# Fitting a nanobody to a polar strand surface

How do you hold on to a protein surface that water already suits quite well? Our site, on a LytR/AlgR family response regulator transcription factor from Ruminococcus sp., consists of short strands and loops. Serines, asparagines and charged side chains surround a phenylalanine and an isoleucine. A binder has to cover those greasy groups while compensating the polar ones for the water it displaces.

Here is the target: MVLENREQGRISVKLRDVTYIESNSHSIIYHFANNKDTIAVRDSIGEIEEAYRKFDFIRVHKKHIVNLKYVFNISRSNETVIFKSGSELPMSRGYKNAVDDALTEYLRRK

And here is the starting nanobody: DVQLVESGGGLVQPGGSLRLSCAASESISSIRLLAWYRQGPGEQRELVAVIMSNGNTAYADSVKGRFTISRDNAKNMVYLLMSNLRPEDTAVYYCNRGGKPPWGQGTQVTVSS

Folding the sequences together gives this model.
């Protein structure tokens, strides 16, 4: 896919390399595997959620969408998503059941 | 920076057990996530087990039921008790906080008859 912002122009990236997406005001920040720099674009997290759901991206927080490919575990008691790297993101209480269901279904299909 | 030093590896037969130790240079009581990783020959480093500051744990599917991670905040130690070891568990094992540099030298575990 191609991302575009004023500072970097048009940047070709692979969705499979995105670990998570976060919202900061009206900016959407793409995070990548292997210590690559982030890319920020103007967009809506709700539209991103809908567009990428079919690619195993799931919303875990009002500000966070994660790629299930990179998830190691969901810690319900700590309210976090733990990535295969060992890093964490917050998960909101209201998303716990949907995230558990999505991860279970993802792992079953693999 | 917290220094983490791994020890306790060795040569063991299939079905055997080992306990790995990880000594921290500073208090670990405030460290939210501590983990064991491993890297087999020609492979990428992979997360094996995590332990959170509240005691909650999680494991890779390949080691569930055989490995147990624990932490002793008073002694600044993290442990990995490995049982029913298999040849595919052969790797260098690393202790780390959330997958961030610096990495220790690791400790070699070799499972062979």
């Amino acid at each position: 896919m191609v991302l575009e912002n004023r500072e970097q122009g048009r940047i070709s990236v692979k969705l499979r390399d995105v670990t998570y997406i976060e919202s900061n005001s009206h900016s959407i920040i793409y995070h990548f595997a292997n210590n690559k720099d982030t890319i920020a674009v103007r967009d809506s997290i709700g539209e991103i959620e809908e567009a990428y759901r079919k690619f195993d991206f799931i919303r875990v927080h009002k500000k966070h969408i994660v790629n299930l490919k990179y998830v190691f575990n969901i810690s319900r008691s700590n309210e976090t998503v733990i990535f295969k790297s060992g890093s964490e993101l917050p998960m909101s209480r209201g998303y716990k059941n949907a995230v558990d269901d999505a991860l279970t279904e993802y792992l079953r299909r693999k | 920076d917290v220094q983490l030093v791994e020890s306790g590896g060795g040569l063991v037969q299939p079905g055997g057990s080992l306990r790995l130790s990880c000594a921290a240079s500073e208090s670990i009581s405030s460290i939210r996530l501590l983990a064991w990783y491993r890297q087999g020959p020609g492979e990428q480093r992979e997360l094996v087990a995590v332990i959170m500051s509240n005691g909650n744990t999680a494991y890779a599917d390949s080691v569930k039921g055989r490995f147990t991670i624990s932490r002793d905040n008073a002694k600044n130690m993290v442990y990995l008790l490995m049982s029913n070891l298999r040849p595919e568990d052969t790797a260098v094992y690393y202790c780390n906080r959330g997958g961030k540099p610096p990495w220790g030298q690791g400790t070699q575990v070799t499972v062979s008859s």

Numbering runs sequentially along each chain, without an antibody scheme. Every structure and binding outcome we discuss is a computer prediction, and none has been measured.

At the outset, the binder's CDR1 uses Arg32 to form a salt bridge with target Glu88 and a hydrogen bond to the backbone of target Asn78, while Leu33 rests on target Ile82 and Glu88. CDR2 lies along the target from Phe72 to Asn78. Framework residues Tyr37 and Leu47 meet target Phe72, Lys84 and Ser85. Each trial edits the binder and is compared with the incumbent, the best design so far.

## Trial 1: histidine in place of Ala58

With histidine in place of Ala58 in CDR2, the nanobody is predicted to bind better. Alanine reaches only target Asn73, whereas the imidazole also lies against Ser75 and Ile82. A flat, partly polar ring plausibly suits this mixed patch. This design becomes the incumbent.

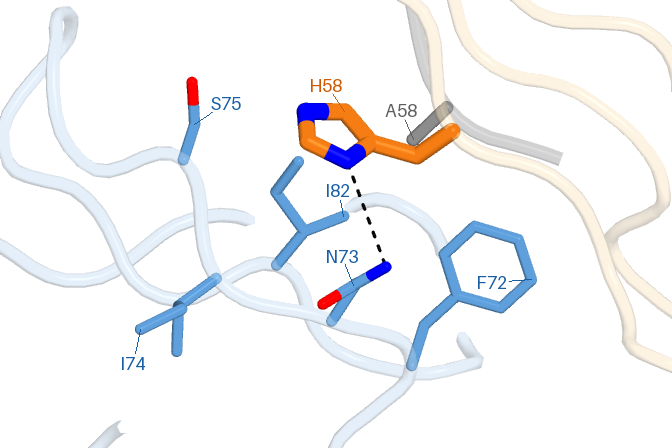
Histidine in place of Ala58 beside target Asn73, Ser75 and Ile82, with the old side chain gray, the new one orange and target residues blue. Each close-up shows one of several predicted models, with close polar atoms joined by dashes; a bond that most other predictions lack is treated as absent in the text.

## Trial 2: methionine in place of Gly99

Methionine in place of Gly99 in CDR3 makes the modelled interaction much weaker. Glycine only grazes target Ser85, and methionine presses against it, so the contacts don't explain the loss. Perhaps the loop needs glycine's backbone freedom. Gly99 stays.

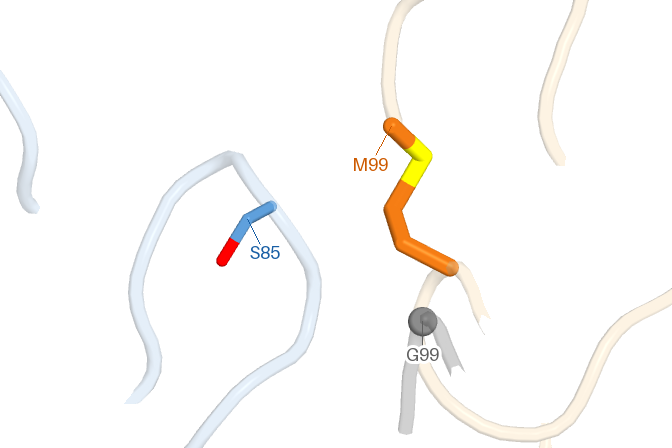
Methionine in place of Gly99, near target Ser85.

## Trial 3: phenylalanine in place of Tyr59

Phenylalanine in place of Tyr59 leaves predicted binding about the same. Either CDR2 ring just brushes target Phe72, which suggests that the hydroxyl contributes little. The incumbent keeps its tyrosine.

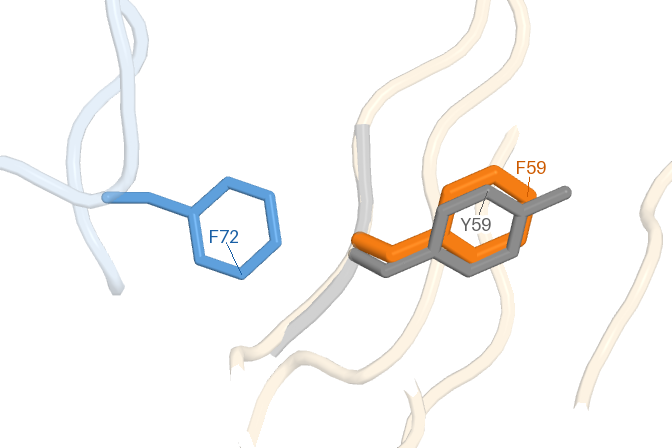
Phenylalanine in place of Tyr59, near target Phe72.

## Trial 4: tryptophan in place of His58

Put tryptophan in place of His58, and the design is predicted to bind far worse. Histidine fits against target Asn73, Ser75 and Ile82, but the variant has no reliable placement on the target. The indole may simply be too big, and we keep histidine.

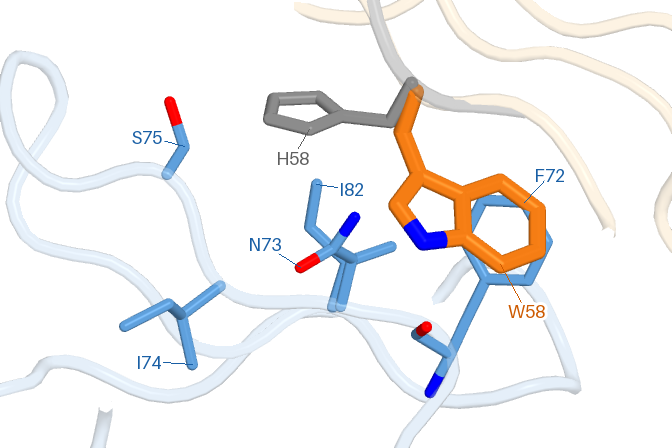
Tryptophan in place of His58, overlaid on the earlier pose beside target Asn73, Ser75 and Ile82.

## Trial 5: asparagine in place of Met52

The modelled interaction gets much weaker with asparagine in place of Met52. This CDR2 methionine leans on target Asn78, and the variant's position is uncertain. A short amide probably cannot supply the same nonpolar cover, so the edit is dropped.

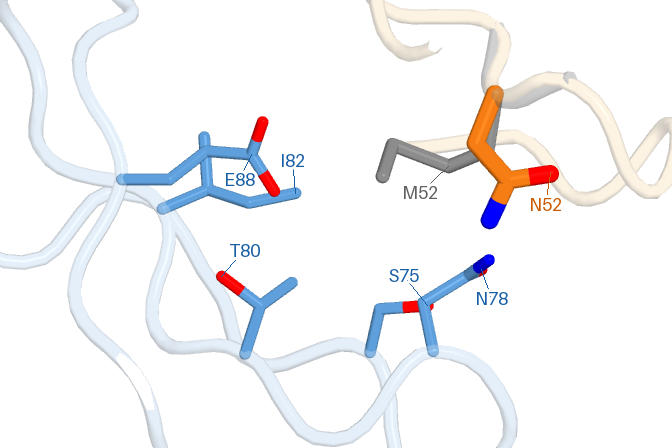
Asparagine in place of Met52, overlaid on the earlier pose near target Asn78, Thr80 and Ile82.

## Trial 6: alanine in place of Ser29, phenylalanine in place of Met52

Alanine in place of Ser29, together with phenylalanine in place of Met52, strengthens the modelled interaction. Position 29 in CDR1 has no lasting contact either way. Where methionine meets only target Asn78, the ring also covers Ser75, Thr80, Ile82 and Glu88, although binder Leu33 gives up Ile82. That broad coverage is the likelier explanation, but the edits are not separated. Both enter the incumbent.

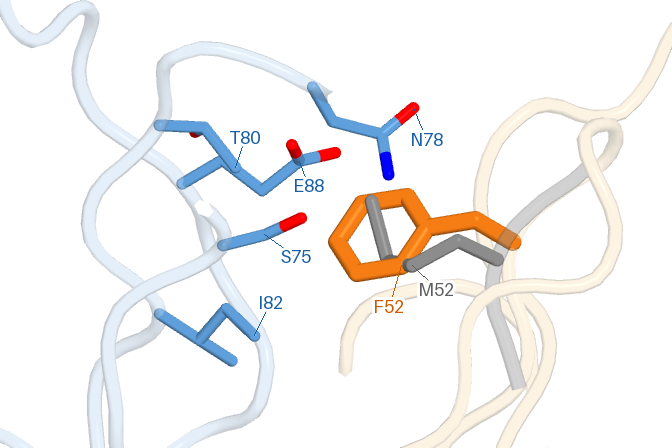
Phenylalanine in place of Met52, among target Ser75, Asn78, Thr80, Ile82 and Glu88.

## Trial 7: glycine in place of Ser30, aspartate in place of Pro101

With glycine in place of Ser30 and aspartate in place of Pro101, predicted binding hardly moves. Neither position, in CDR1 and CDR3 respectively, engages the target steadily before or after. Binder Val50 loses a contact with target Ile82 at no evident cost. Neither edit is kept.

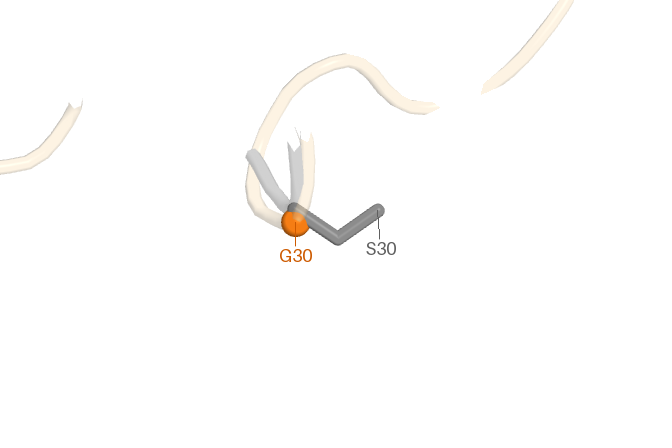
Glycine in place of Ser30, with no target residue near enough to draw.

## Trial 8: proline in place of Leu33, serine in place of Tyr59

A design with proline in place of Leu33 and serine in place of Tyr59 is predicted to bind much worse. The incumbent's leucine rests on target Glu88 and its tyrosine skims Phe72, while the variant cannot be placed with confidence. Proline might distort CDR1, or losing the ring might unsettle CDR2. We cannot divide the blame, and discard both.

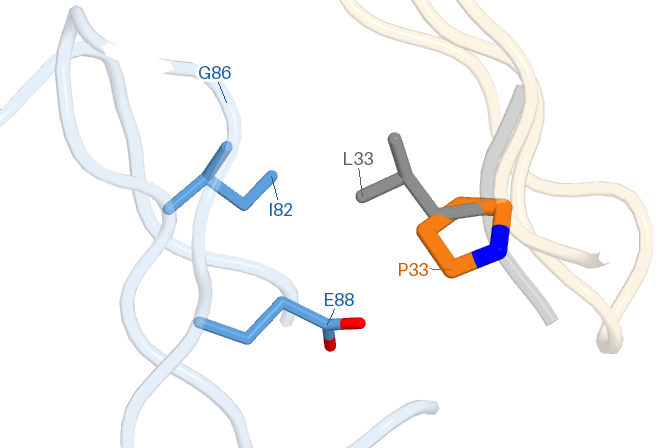
Proline in place of Leu33, overlaid on the earlier pose near target Ile82, Gly86 and Glu88.

## Trial 9: alanine in place of His58

Returning to alanine in place of His58 weakens the modelled interaction. In the incumbent, histidine hydrogen-bonds to target Asn73 as well as lying against Asn73, Ser75 and Ile82. Alanine retains only the packing with Asn73, and binder Phe52 slips off target Glu88. Alanine seems too small here, just as tryptophan seems too large. Histidine stays.

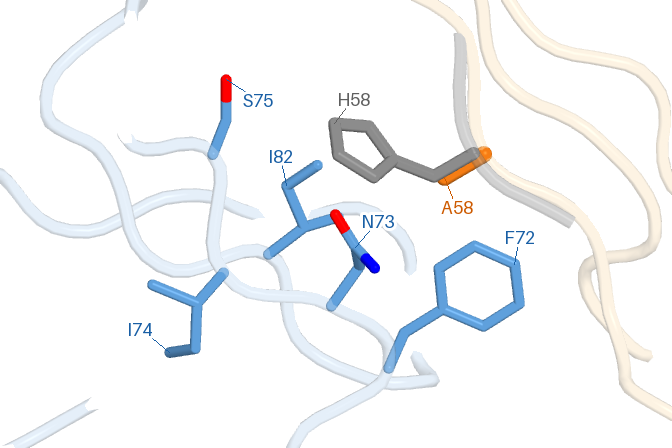
Alanine in place of His58, beside target Asn73, Ser75 and Ile82.

## Trial 10: serine in place of Arg32

Serine in place of Arg32 is predicted to bind far worse. Arginine links the charge of target Glu88 to the backbone of Asn78, and without it no dependable pose emerges. Serine presumably lacks both the reach and the charge for that job. We keep arginine.

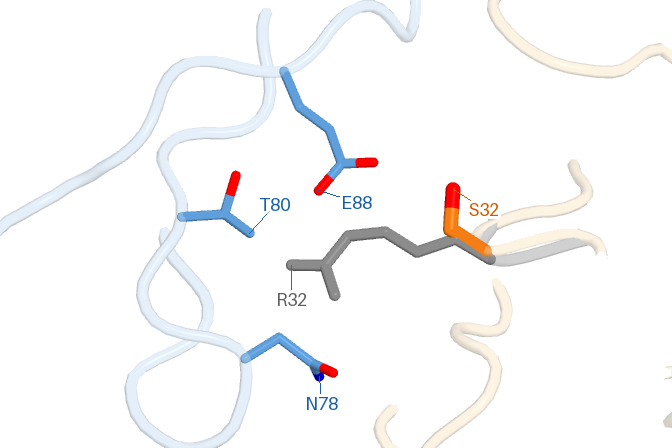
Serine in place of Arg32, overlaid on the earlier pose near target Asn78, Thr80 and Glu88.

## Trial 11: isoleucine in place of Asn56

Isoleucine in place of Asn56 in CDR2 makes no real difference to the modelled interaction. Asparagine's hydrogen bond to target Ser75 gives way to glancing contacts with Ser75, Ser77 and Asn78. Binder His58 picks up a hydrogen bond to Ser75, which may compensate. The incumbent stands.

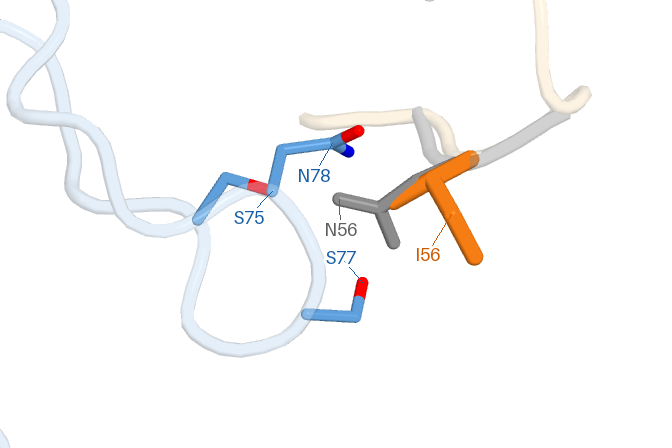
Isoleucine in place of Asn56, near target Ser75, Ser77 and Asn78.

## Trial 12: lysine in place of Arg32, methionine in place of Phe52

Combine lysine in place of Arg32 with methionine in place of Phe52, and the modelled interaction gets far weaker. Both outgoing residues contact target Asn78 and Glu88, and the variant has no trustworthy pose. Lysine keeps the charge but lacks arginine's spread of hydrogen-bond donors, while methionine lacks the ring's broad face. Either could matter, and neither is kept.

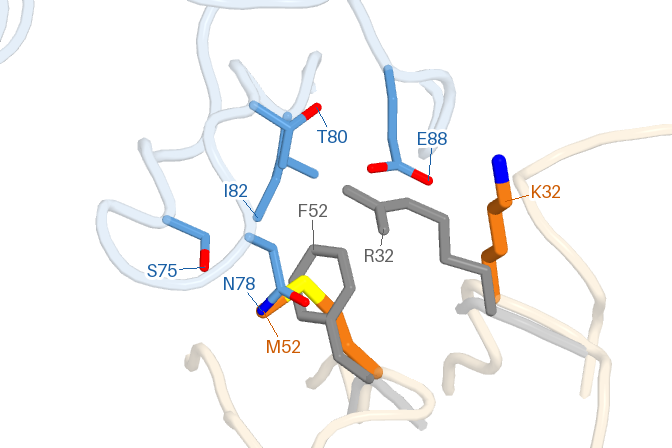
Lysine in place of Arg32 and methionine in place of Phe52, overlaid on the earlier pose near target Asn78, Ile82 and Glu88.

## Trial 13: leucine in place of Phe52

With leucine in place of Phe52, the nanobody is predicted to bind much worse. Leucine holds on to target Asn78 but misses Ser75, Thr80, Ile82 and Glu88, and binder Val50 also leaves Ile82. Being hydrophobic is apparently not enough, and the ring's shape and reach seem to count. Phenylalanine remains.

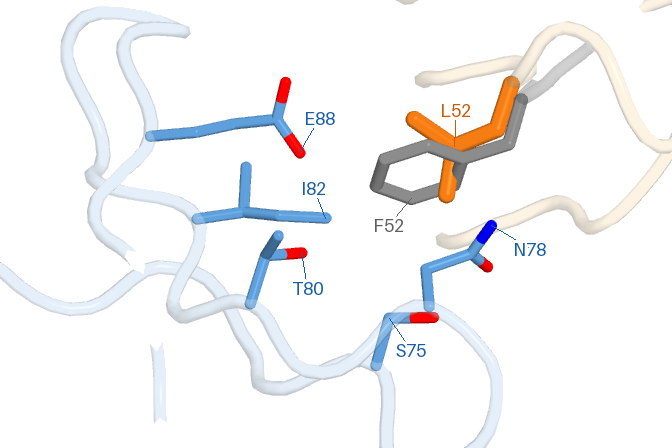
Leucine in place of Phe52, among target Ser75, Asn78, Thr80, Ile82 and Glu88.

## Trial 14: histidine in place of Arg32

Histidine in place of Arg32 greatly weakens the modelled interaction. It hydrogen-bonds to target Glu88, but the salt bridge and the bond to the Asn78 backbone are gone. Binder Asn56 and His58 gain hydrogen bonds, while Tyr37, Val50 and Phe52 each lose some packing. A shorter, mostly neutral side chain seems a poor substitute, and we set it aside.

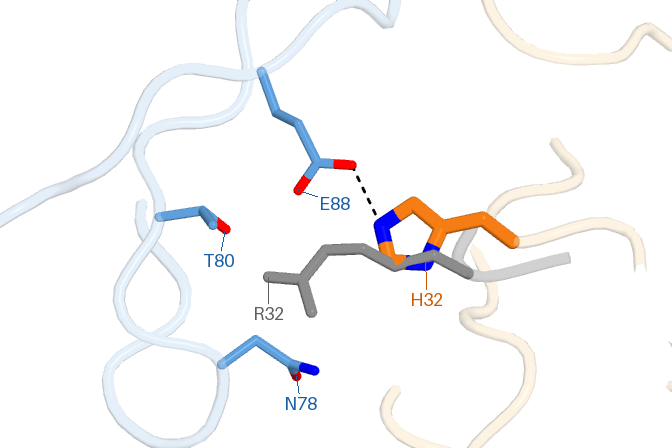
Histidine in place of Arg32, near target Asn78, Thr80 and Glu88.

## Trial 15: aspartate in place of Leu33

The design with aspartate in place of Leu33 is predicted to bind far worse. Leucine sits against target Glu88, and the variant finds no convincing pose. Aspartate would remove nonpolar surface and set one negative charge beside another, a likely source of repulsion. Leucine stays.

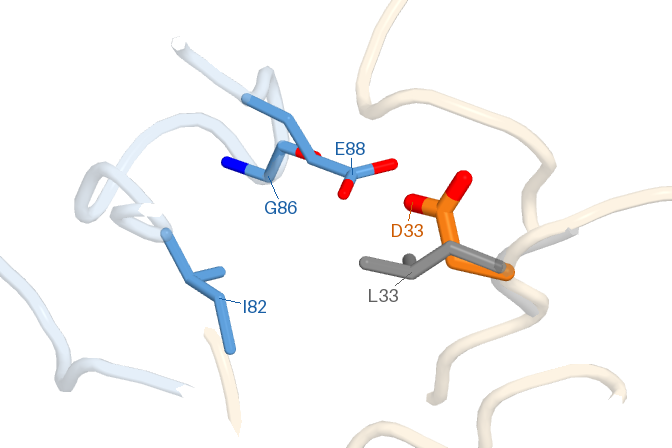
Aspartate in place of Leu33, overlaid on the earlier pose near target Ile82, Gly86 and Glu88.

## Trial 16: glycine in place of Ser30

On its own, glycine in place of Ser30 leaves the modelled interaction essentially unchanged. Neither residue keeps up contact with the target, consistent with a position outside the interface. The incumbent retains serine.

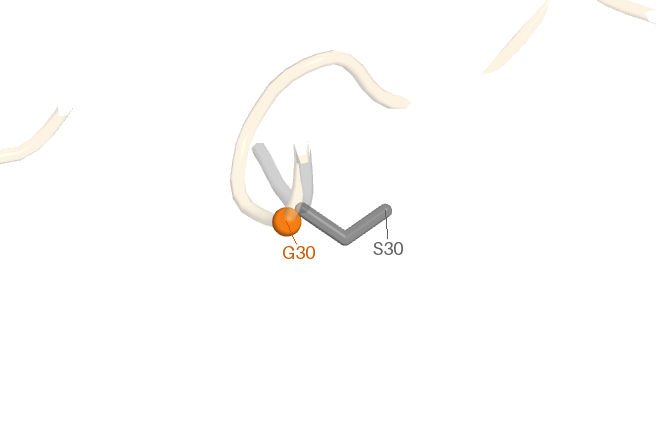
Glycine in place of Ser30, with no target residue within drawing range.

## Trial 17: leucine in place of Arg32

Leucine in place of Arg32 makes the modelled interaction much weaker. It only skims target Asn78 and Glu88, and its side chain can form neither of arginine's polar links. Binder Leu33 and Phe52 also leave Glu88, and new packing on target Ile82 and Gly86 does not make up for it. Length, charge and hydrogen bonding appear to be needed together, so arginine stays.

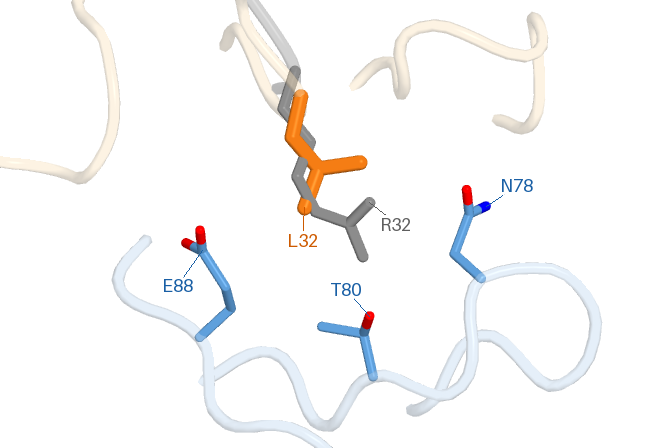
Leucine in place of Arg32, near target Asn78, Thr80 and Glu88.

## Trial 18: glutamate in place of Asn56

With glutamate in place of Asn56, the nanobody is predicted to bind better. Asparagine hydrogen-bonds only to target Ser75. Glutamate packs against that serine and hydrogen-bonds to Ser75, Ser77 and Asn78, although binder Val50 loses target Ile82 and His58 loses Ser75. Isoleucine's showing suggests that asparagine adds little, whereas a longer carboxylate can plausibly gather the whole cluster of donors. This is the new incumbent.

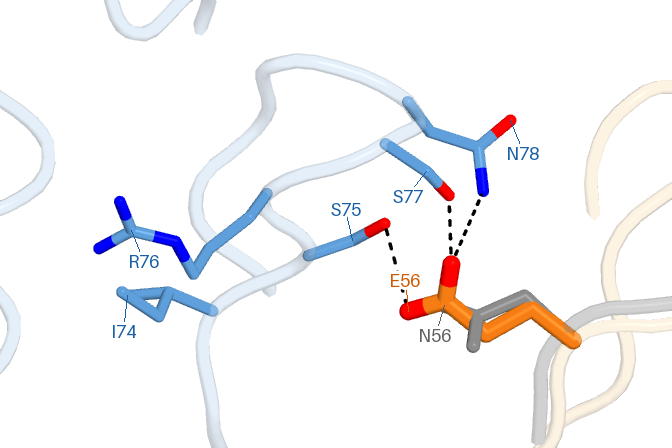
Glutamate in place of Asn56, beside target Ser75, Ser77 and Asn78.

## Trial 19: tyrosine in place of Phe52, asparagine in place of His58

Tyrosine in place of Phe52, paired with asparagine in place of His58, is predicted to bind much worse. Tyrosine gains a hydrogen bond to target Glu88 but no longer packs against Thr80, Ile82 or Glu88. Asparagine keeps the bond to target Asn73 yet misses Ile82. Binder Val50 regains Ile82, but Arg32 loses the target's Asn78 backbone and Ala60 leaves target Phe72. Lost packing may outweigh the new bond, though neither edit can be singled out. Both are dropped.

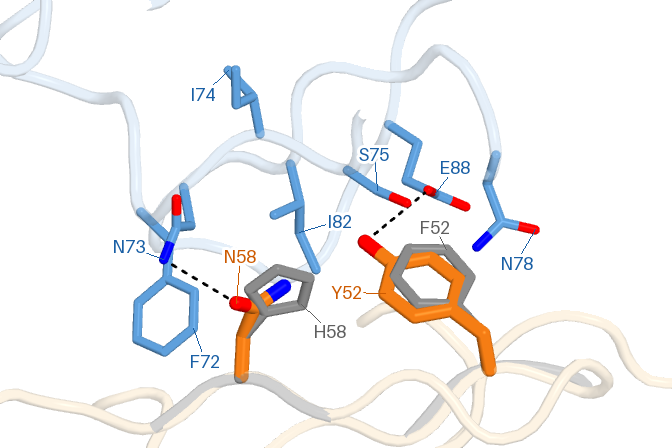
Tyrosine in place of Phe52 and asparagine in place of His58, near target Asn73, Asn78, Ile82 and Glu88.

## The resulting design

The best design overall comes from trial 18 and carries Ala29, Phe52, Glu56 and His58. It is predicted to bind far better than the starting nanobody, with a confidently modelled interface.

Its sequence is: DVQLVESGGGLVQPGGSLRLSCAASESIASIRLLAWYRQGPGEQRELVAVIFSNGETHYADSVKGRFTISRDNAKNMVYLLMSNLRPEDTAVYYCNRGGKPPWGQGTQVTVSS

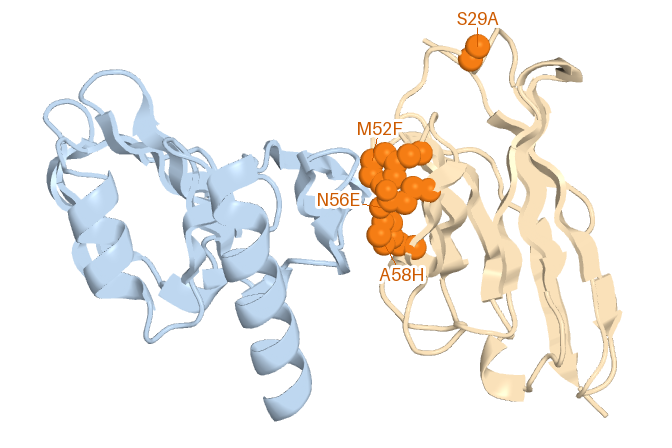
The whole final complex, with the target pale blue, the binder pale orange and side chains that differ from the start as orange spheres.

## What this target wants

The predictions favor an interface carried by CDR1 and CDR2. In CDR1, they favor arginine at 32, linking target Glu88 to the Asn78 backbone, with nonpolar leucine beside it at 33. In CDR2, they favor phenylalanine at 52 across the patch around target Thr80 and Ile82, glutamate at 56 facing target Ser75, Ser77 and Asn78, and a medium-sized polar ring, histidine, at 58 between target Asn73 and Ile82.

Binder Tyr37, Leu47, Val50, Asn54 and Ala60 complete the modelled interface, though no trial edits them. Position 30 and the hydroxyl of Tyr59 appear to matter little.

The predictions argue against replacing Arg32, placing an acid at 33, substituting leucine or asparagine at 52, going as small as alanine or as large as tryptophan at 58, and putting methionine at 99. They favor keeping flat rings over the target's nonpolar patch and letting long, charged side chains reach the polar groups around it.